Q: How does a binder grip a mostly helical surface where small alanines and greasy side chains lie among charged groups? It has to cover the nonpolar parts without leaving a buried charge unpaired. Here the binder is a nanobody and the target is a DUF4913 domain-containing protein from Streptomycetaceae.

Target: MEEVLAVHRLLAQWAGFVAGVEDGYCWCAPEYHNDMACRDGLAEVWSALPAEPAAALRPVLDRWDARFRAATVPWPGHEEDVRWWRGRIPRLLEAEPGEPLSRGWPHGWDMMPFPRPDGVRVER

Starting nanobody: EVQLQASGGGLVQAGGSLRLSCAASRSINRIHNMGWYRQAPGKQRELVASIIADTYTFYPDSVKGRFAISRDNAENTVYLQMNSLKPEDTAVYYCNTYQSPNGEFWGQGTQVTVSS

Co-folded model of the target and the binder:
């Protein structure tokens, strides 16, 4: 029972994060990486679910994972990781009107070790 | 920020029904998840209903079959229909949502009192 409640909370957090990424992520890269901790947690606790709750919750997880994949692009040169979500960056970042960009990146993303890829857009 | 407002509480006799509403005031973002919790005096806050997106719902055994959560997407409002109320359901009821970054947002509570 405690595992089911934990997975449900983590799924709610994942859904909220993914929706934010779809709308145009407006926080810094460190916050983006911190936000993904809920998906790490899902992967950690999923194997502890009883079979029936796991079967009921799998379609929910798969749907939001698919939405995240659609809202992101692969990290350039990223090595394959069991935590596939950690290798993705948002397709859409929001910036303040008139904000100067650094190697194409908005403020809070300019620490990235590469210029903004073509697949990542910045909205003002 | 998301501000949540829970309403619809009141006094009801055992066996009765109430419908609670949780509306986002000054809604800036879509709400893709919502939970209802309750807290009785001297007890910990506990989950009583949850909805993710517009289709997946969860209820603990204590309320399953009696409570139903639903969503009105046009109003960004989530409802909790409570039927067959028992004195044990007496509590302050709260709604919440999770939003990026790592945000957990809670509304003010609404009192539900079920008399025997």

A: All structures and binding changes here are computed from modelled interfaces, not measured. Numbering is sequential, with no antibody scheme. Every mutation is in the nanobody, and each trial is compared with the parent, the best design so far.

Q: In CDR3, Y98 rests on target A12 and Q13, while S100 touches target F17 and hydrogen-bonds to D35. Is Y98I with S100G predicted to strengthen or weaken binding?

A: Neither; predicted binding stays about the same, so the parent stays. I98 adds target R9, while G100 loses the hydrogen bond. Gains and losses may cancel.

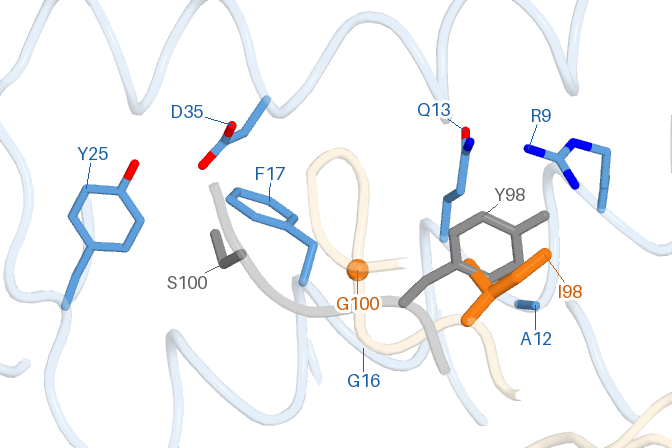
Y98I and S100G, with old side chains gray, new ones orange, and target residues including R9, F17 and D35 blue. These views use one predicted model apiece and draw its polar contacts as dashes; the text counts only contacts that most of the models share.

Q: H32 in CDR1 lies against target A19 and W64; D54 in CDR2 has no lasting contact. Tell me what H32F with D54E does to affinity.

A: It sharply lowers predicted affinity. No reliable binding position emerges, so contacts cannot say why.

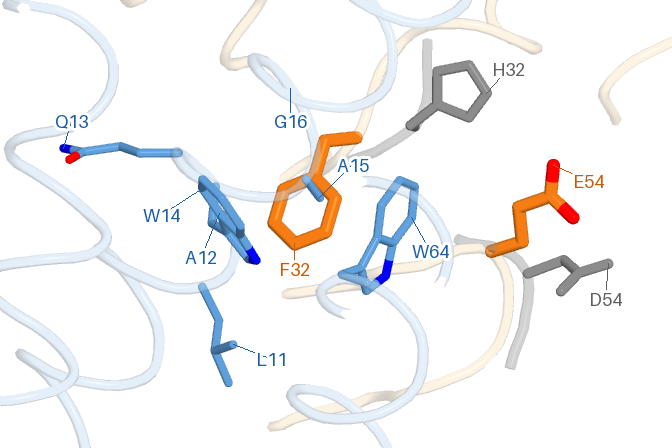
H32F and D54E overlaid on the parent's pose, near target A12, A15 and W64.

Q: Is combining H32F, Y98I and S100G, starting from those same contacts, harmful or helpful to the complex?

A: Helpful, by prediction, and this becomes the parent. The nanobody shifts, and F32 settles against target L11, A12, A15, V60 and W64. The other two mutations were neutral together, so H32F makes the difference in this background, probably because a phenyl ring suits that nonpolar patch. Its failure alongside D54E suggests that context matters.

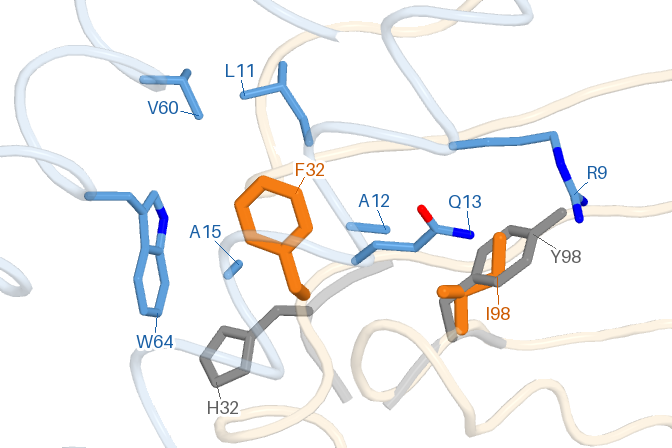
H32F and Y98I near target R9, L11, V60 and W64, with the old binder overlaid on the new pose.

Q: In CDR2, F58 covers target M1, V4 and L5, and D54 still lacks a partner. Describe the predicted consequence of D54E with F58S.

A: Improvement. Both carry forward. E54 makes no stable contact and S58 only grazes target V4 and H8, so the contacts leave this gain unexplained.

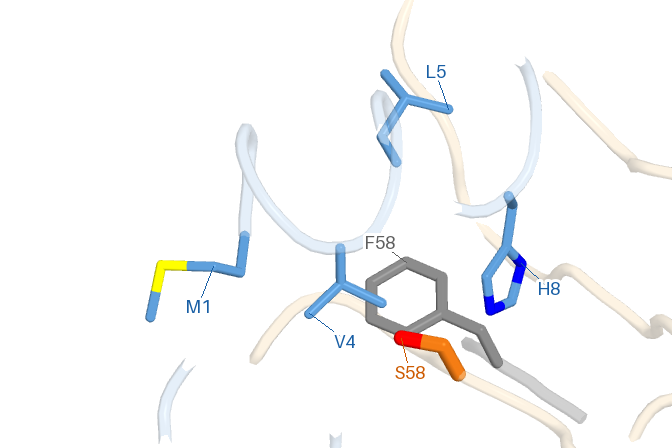
F58S beside target M1, V4, L5 and H8.

Q: I98 meets target R9, A12 and Q13; P101, also in CDR3, meets target F17 and D35. Explain what I98V with P101E does to binding.

A: It severely impairs predicted binding, leaving no dependable pose. Glutamate may repel target D35, though shortening I98 could contribute.

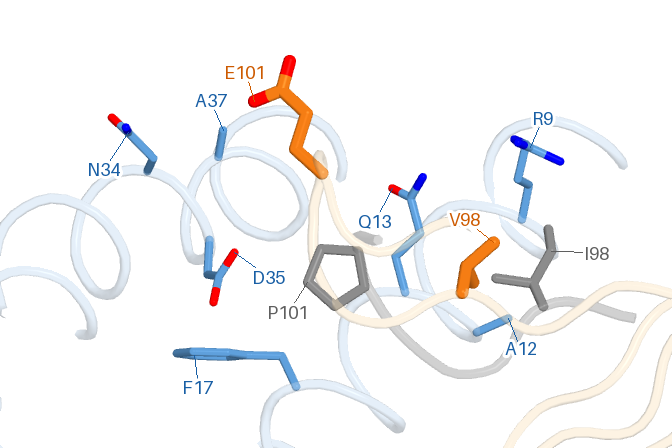
I98V and P101E near target R9, F17 and D35.

Q: R30 in CDR1 touches target A19 and forms a salt bridge with D23; I52 in CDR2 touches target H8 and L11. Does R30S with I52R gain or lose affinity against the parent?

A: It loses much of its predicted affinity, and its placement is uncertain. Removing a salt bridge and pushing a charge toward leucine could each hurt.

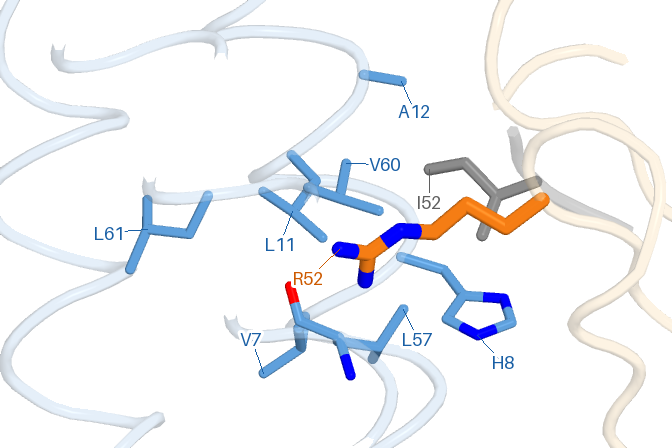
I52R overlaid on the parent's pose, near target H8, L11 and L57.

Q: I31 in CDR1 contacts target A12, A15 and W64. In CDR2, A53 contacts target V60, and Y56 target A56 and L57. Should I31L, A53V and Y56T strengthen or weaken binding?

A: They are predicted to weaken it. L31 and V53 hold no steady contacts, and T56 merely brushes target H8 and L57. Lost nonpolar packing is the likely cost.

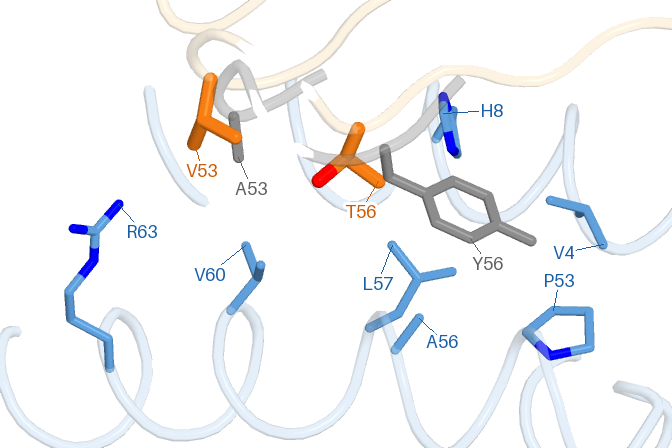
Y56T and A53V near target A56, L57 and V60.

Q: Y56 still rests on target A56 and L57, and N96 in CDR3 skims target R9. What does Y56V with N96W do to affinity?

A: It greatly lowers predicted affinity, with no trustworthy pose. Tryptophan may crowd target R9, or valine may fall short of target L57.

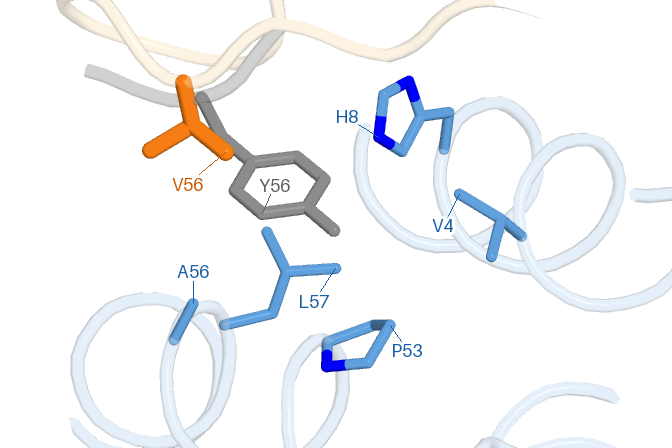
Y56V overlaid on the parent's pose, near target A56 and L57.

Q: Take that same Y56, plus Q99 in CDR3, which grazes target G16. Is Y56I with Q99V harmful or helpful?

A: Helpful in the model, making this the parent. I56 keeps contact with target L57, and V99 still only grazes target G16. Isoleucine may fit against leucine better than shorter side chains do, but neither mutation is tested alone.

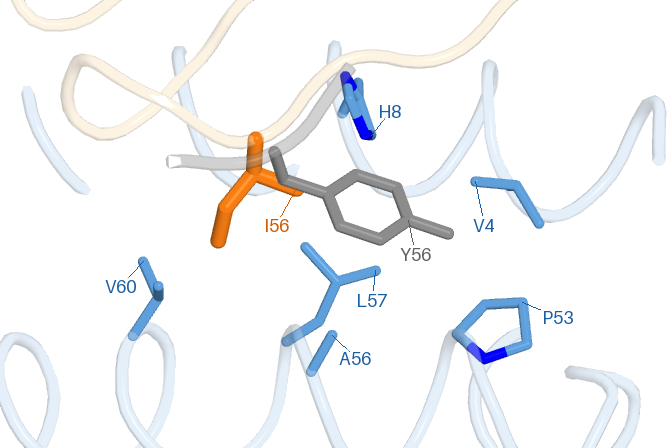
Y56I near target A56, L57 and V60.

Q: Y59 in CDR2 brushes target L5, G100 lies lightly against target A12, Q13, G16 and F17, and P101 meets target F17 and D35. A verdict on the prediction on Y59F, G100V and P101R?

A: Decline. It is steep, and no pose is convincing. Replacing glycine and proline together may distort the CDR3 backbone.

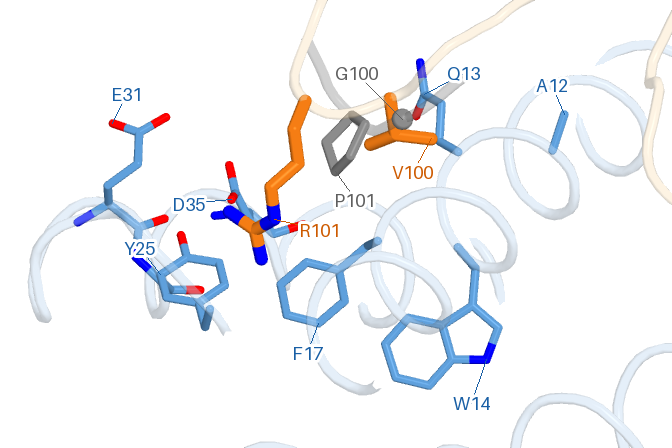
P101R and G100V overlaid on the parent's pose, near target Q13, F17 and D35.

Q: S58 now rests on target L5 and H8, while G100 skims the helix around target G16. Explain what S58R with G100Y does to binding.

A: It badly impairs modelled binding. There is no reliable pose to inspect, but either large side chain may lack room.

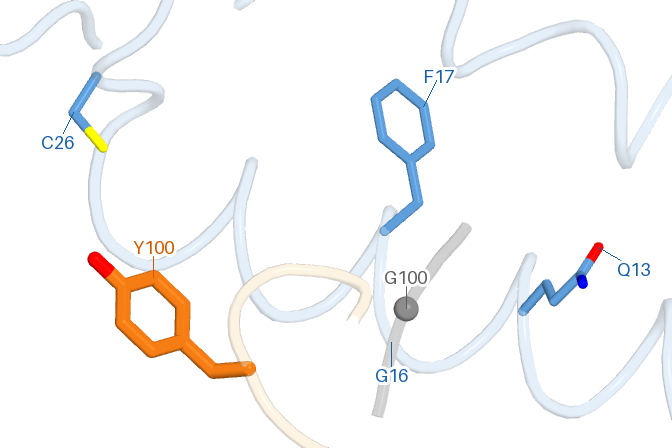
G100Y overlaid on the parent's pose, near target Q13, G16 and F17.

Q: N96 grazes target R9, I98 presses against it, and P101 adjoins target D35. Do N96Y, I98K and P101E gain or lose affinity?

A: A large loss is predicted, with no settled placement. Lysine near target R9 and glutamate near target D35 would both bring like charges together.

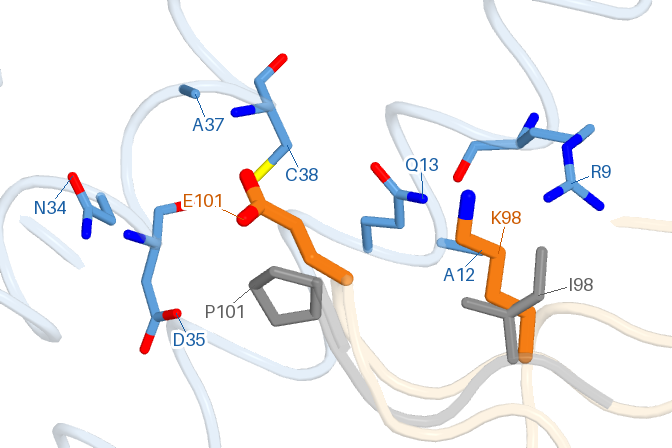
I98K and P101E overlaid on the parent's pose, near target R9 and D35.

Q: F32 occupies the patch between target L11 and W64, and V99 skims target G16. Is F32L with V99S predicted to strengthen or weaken binding?

A: Predicted to weaken it. L32 keeps target L11, A15 and V60 but loses A12 and W64. Leucine seems too small to span the patch, though V99S may contribute.

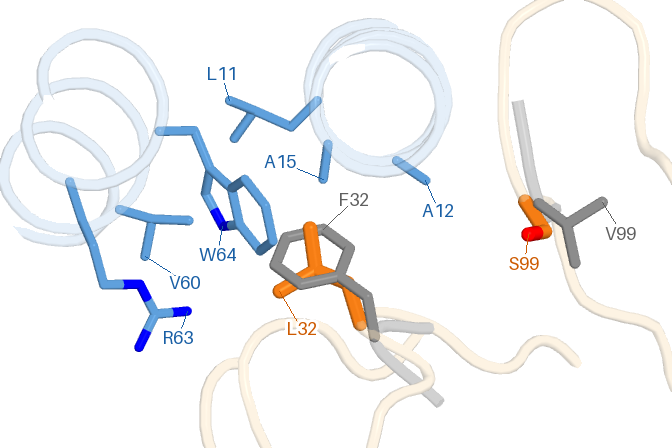
F32L and V99S, with target L11, A15, V60 and W64.

Q: With F32 on that patch and G100 beside target G16 and F17, tell me what F32S with G100E does to affinity.

A: It lowers expected affinity drastically, leaving the pose unresolved. Serine probably cannot replace the ring's packing, and glutamate may crowd the helix.

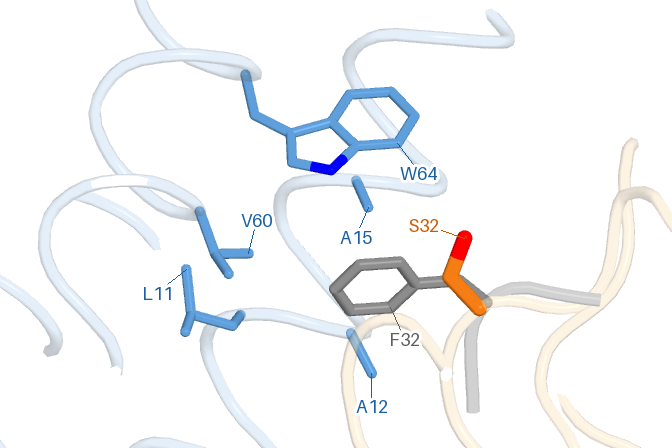
F32S overlaid on the parent's pose, near target L11, V60 and W64.

Q: F32 has those same partners, I51 in CDR2 has no steady one, and S58 meets target L5 and H8. Are F32Y, I51E and S58T harmful or helpful?

A: Harmful, the model predicts. The nanobody shifts, and Y32 lands on target A19 and W64, as the original histidine did. T58 only brushes target H8. Hydrogen bonds from Y37 to target R9 and from S50 to target H8 vanish, though others form. The nonpolar patch may reject tyrosine's hydroxyl, or E51 may disturb the nanobody's fold.

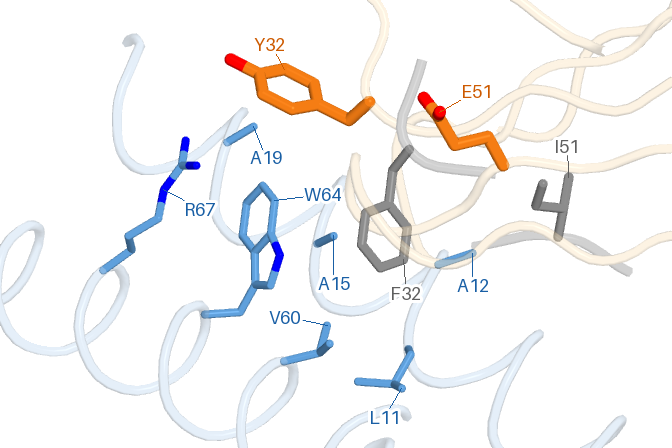
F32Y and I51E, with target A15, A19 and W64.

Q: P101 sits on target F17 and D35, and E104 in CDR3 forms a salt bridge with target R9. What is predicted for P101N with E104Y?

A: Decline. It is large, with no credible pose. Losing either the charge pair or proline's rigidity could explain it.

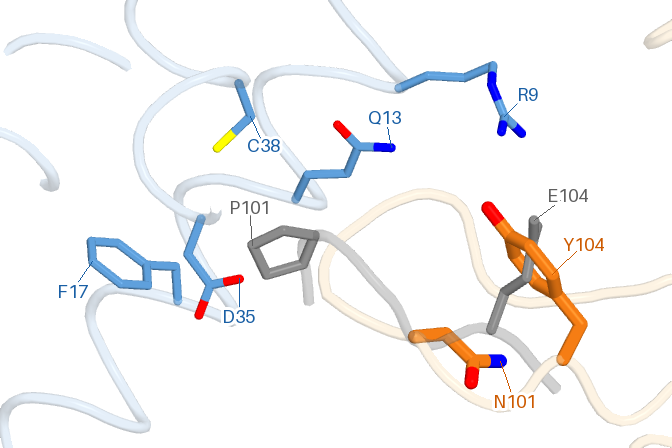
P101N and E104Y overlaid on the parent's pose, near target R9, F17 and D35.

Q: V99 just reaches target G16, and P101 again starts on target F17 and D35. Explain what V99Y with P101Y does to binding.

A: It strongly impairs computed binding. The placement is unclear, but two bulky rings may overfill the space around this loop.

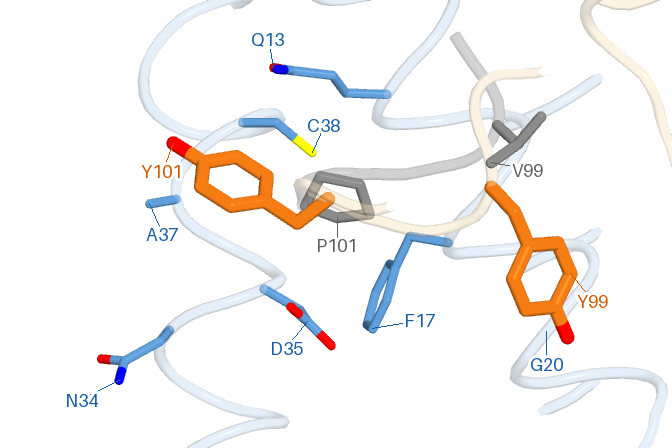
P101Y and V99Y near target Q13, F17 and D35.

Q: From those same contacts, does V99K with P101Q gain or lose affinity?

A: It loses heavily in the prediction, again without a firm pose. Flexible polar residues fare poorly too, which suggests that proline's shape matters.

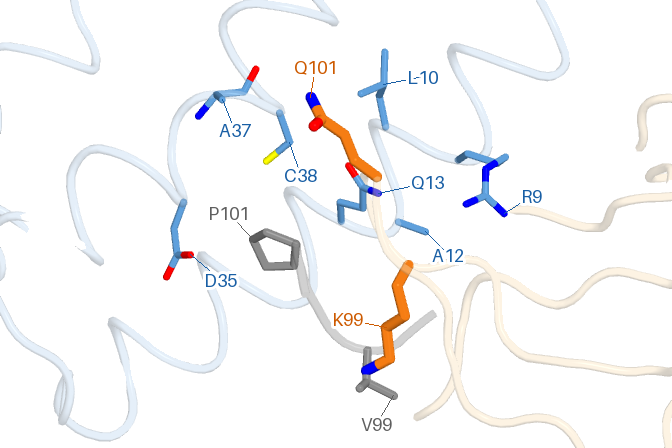
P101Q and V99K overlaid on the parent's pose, near target R9, Q13 and D35.

Q: In CDR2, S50 hydrogen-bonds to target H8, I52 contacts target H8, L11 and L57, and I56 contacts target L57. Should S50I, I52L and I56L strengthen or weaken binding?

A: They are predicted to weaken it greatly. I50 touches target H8 and R9 without the hydrogen bond. Both leucines leave target L57, L52 picking up target A12 and L56 target V60, while F32 loses target L11. Greasiness alone apparently cannot replace shape and a polar partner.

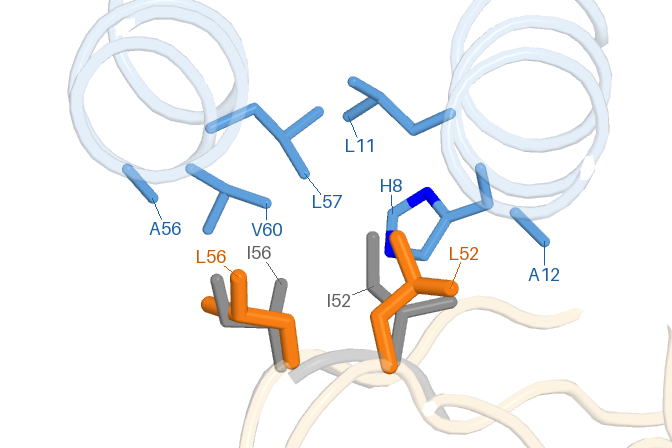
I52L and I56L near target H8, L11, L57 and V60.

Q: Which design is best overall?

A: The one carrying H32F, D54E, Y56I, F58S, Y98I, Q99V and S100G. It is predicted to bind far better than the start, with a confidently modelled interface.

Its sequence: EVQLQASGGGLVQAGGSLRLSCAASRSINRIFNMGWYRQAPGKQRELVASIIAETITSYPDSVKGRFAISRDNAENTVYLQMNSLKPEDTAVYYCNTIVGPNGEFWGQGTQVTVSS

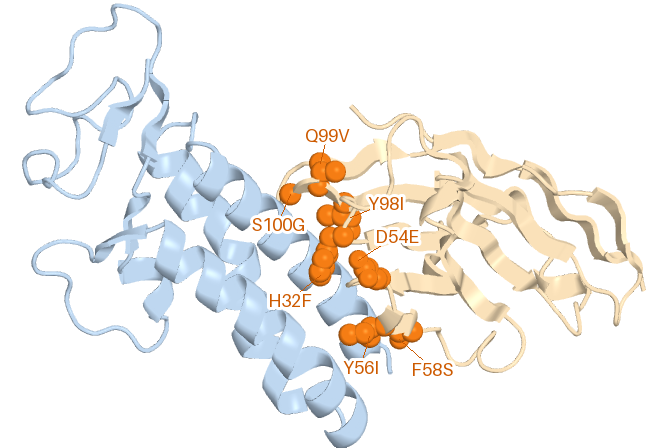
The final complex, with the target pale blue, the nanobody pale orange and the changed side chains as orange spheres.

Q: What does this target want from a binder?

A: The predictions favor phenylalanine at binder position 32, spanning target L11, A12, A15, V60 and W64. They favor isoleucines at 52 and 56 against target L57, and at 98 against target R9, A12 and Q13. Small residues suit 58 and 100, with proline at 101. Polar partners complete the modelled interface: S50 for target H8, framework Y37 and CDR3 E104 for target R9, and N102 for target E31 and D35.

They disfavor shrinking or hydroxylating F32, adding bulk at 100, replacing P101, and placing like charges beside target R9 or D35. Those mutations all come in combinations, so each warning remains an inference.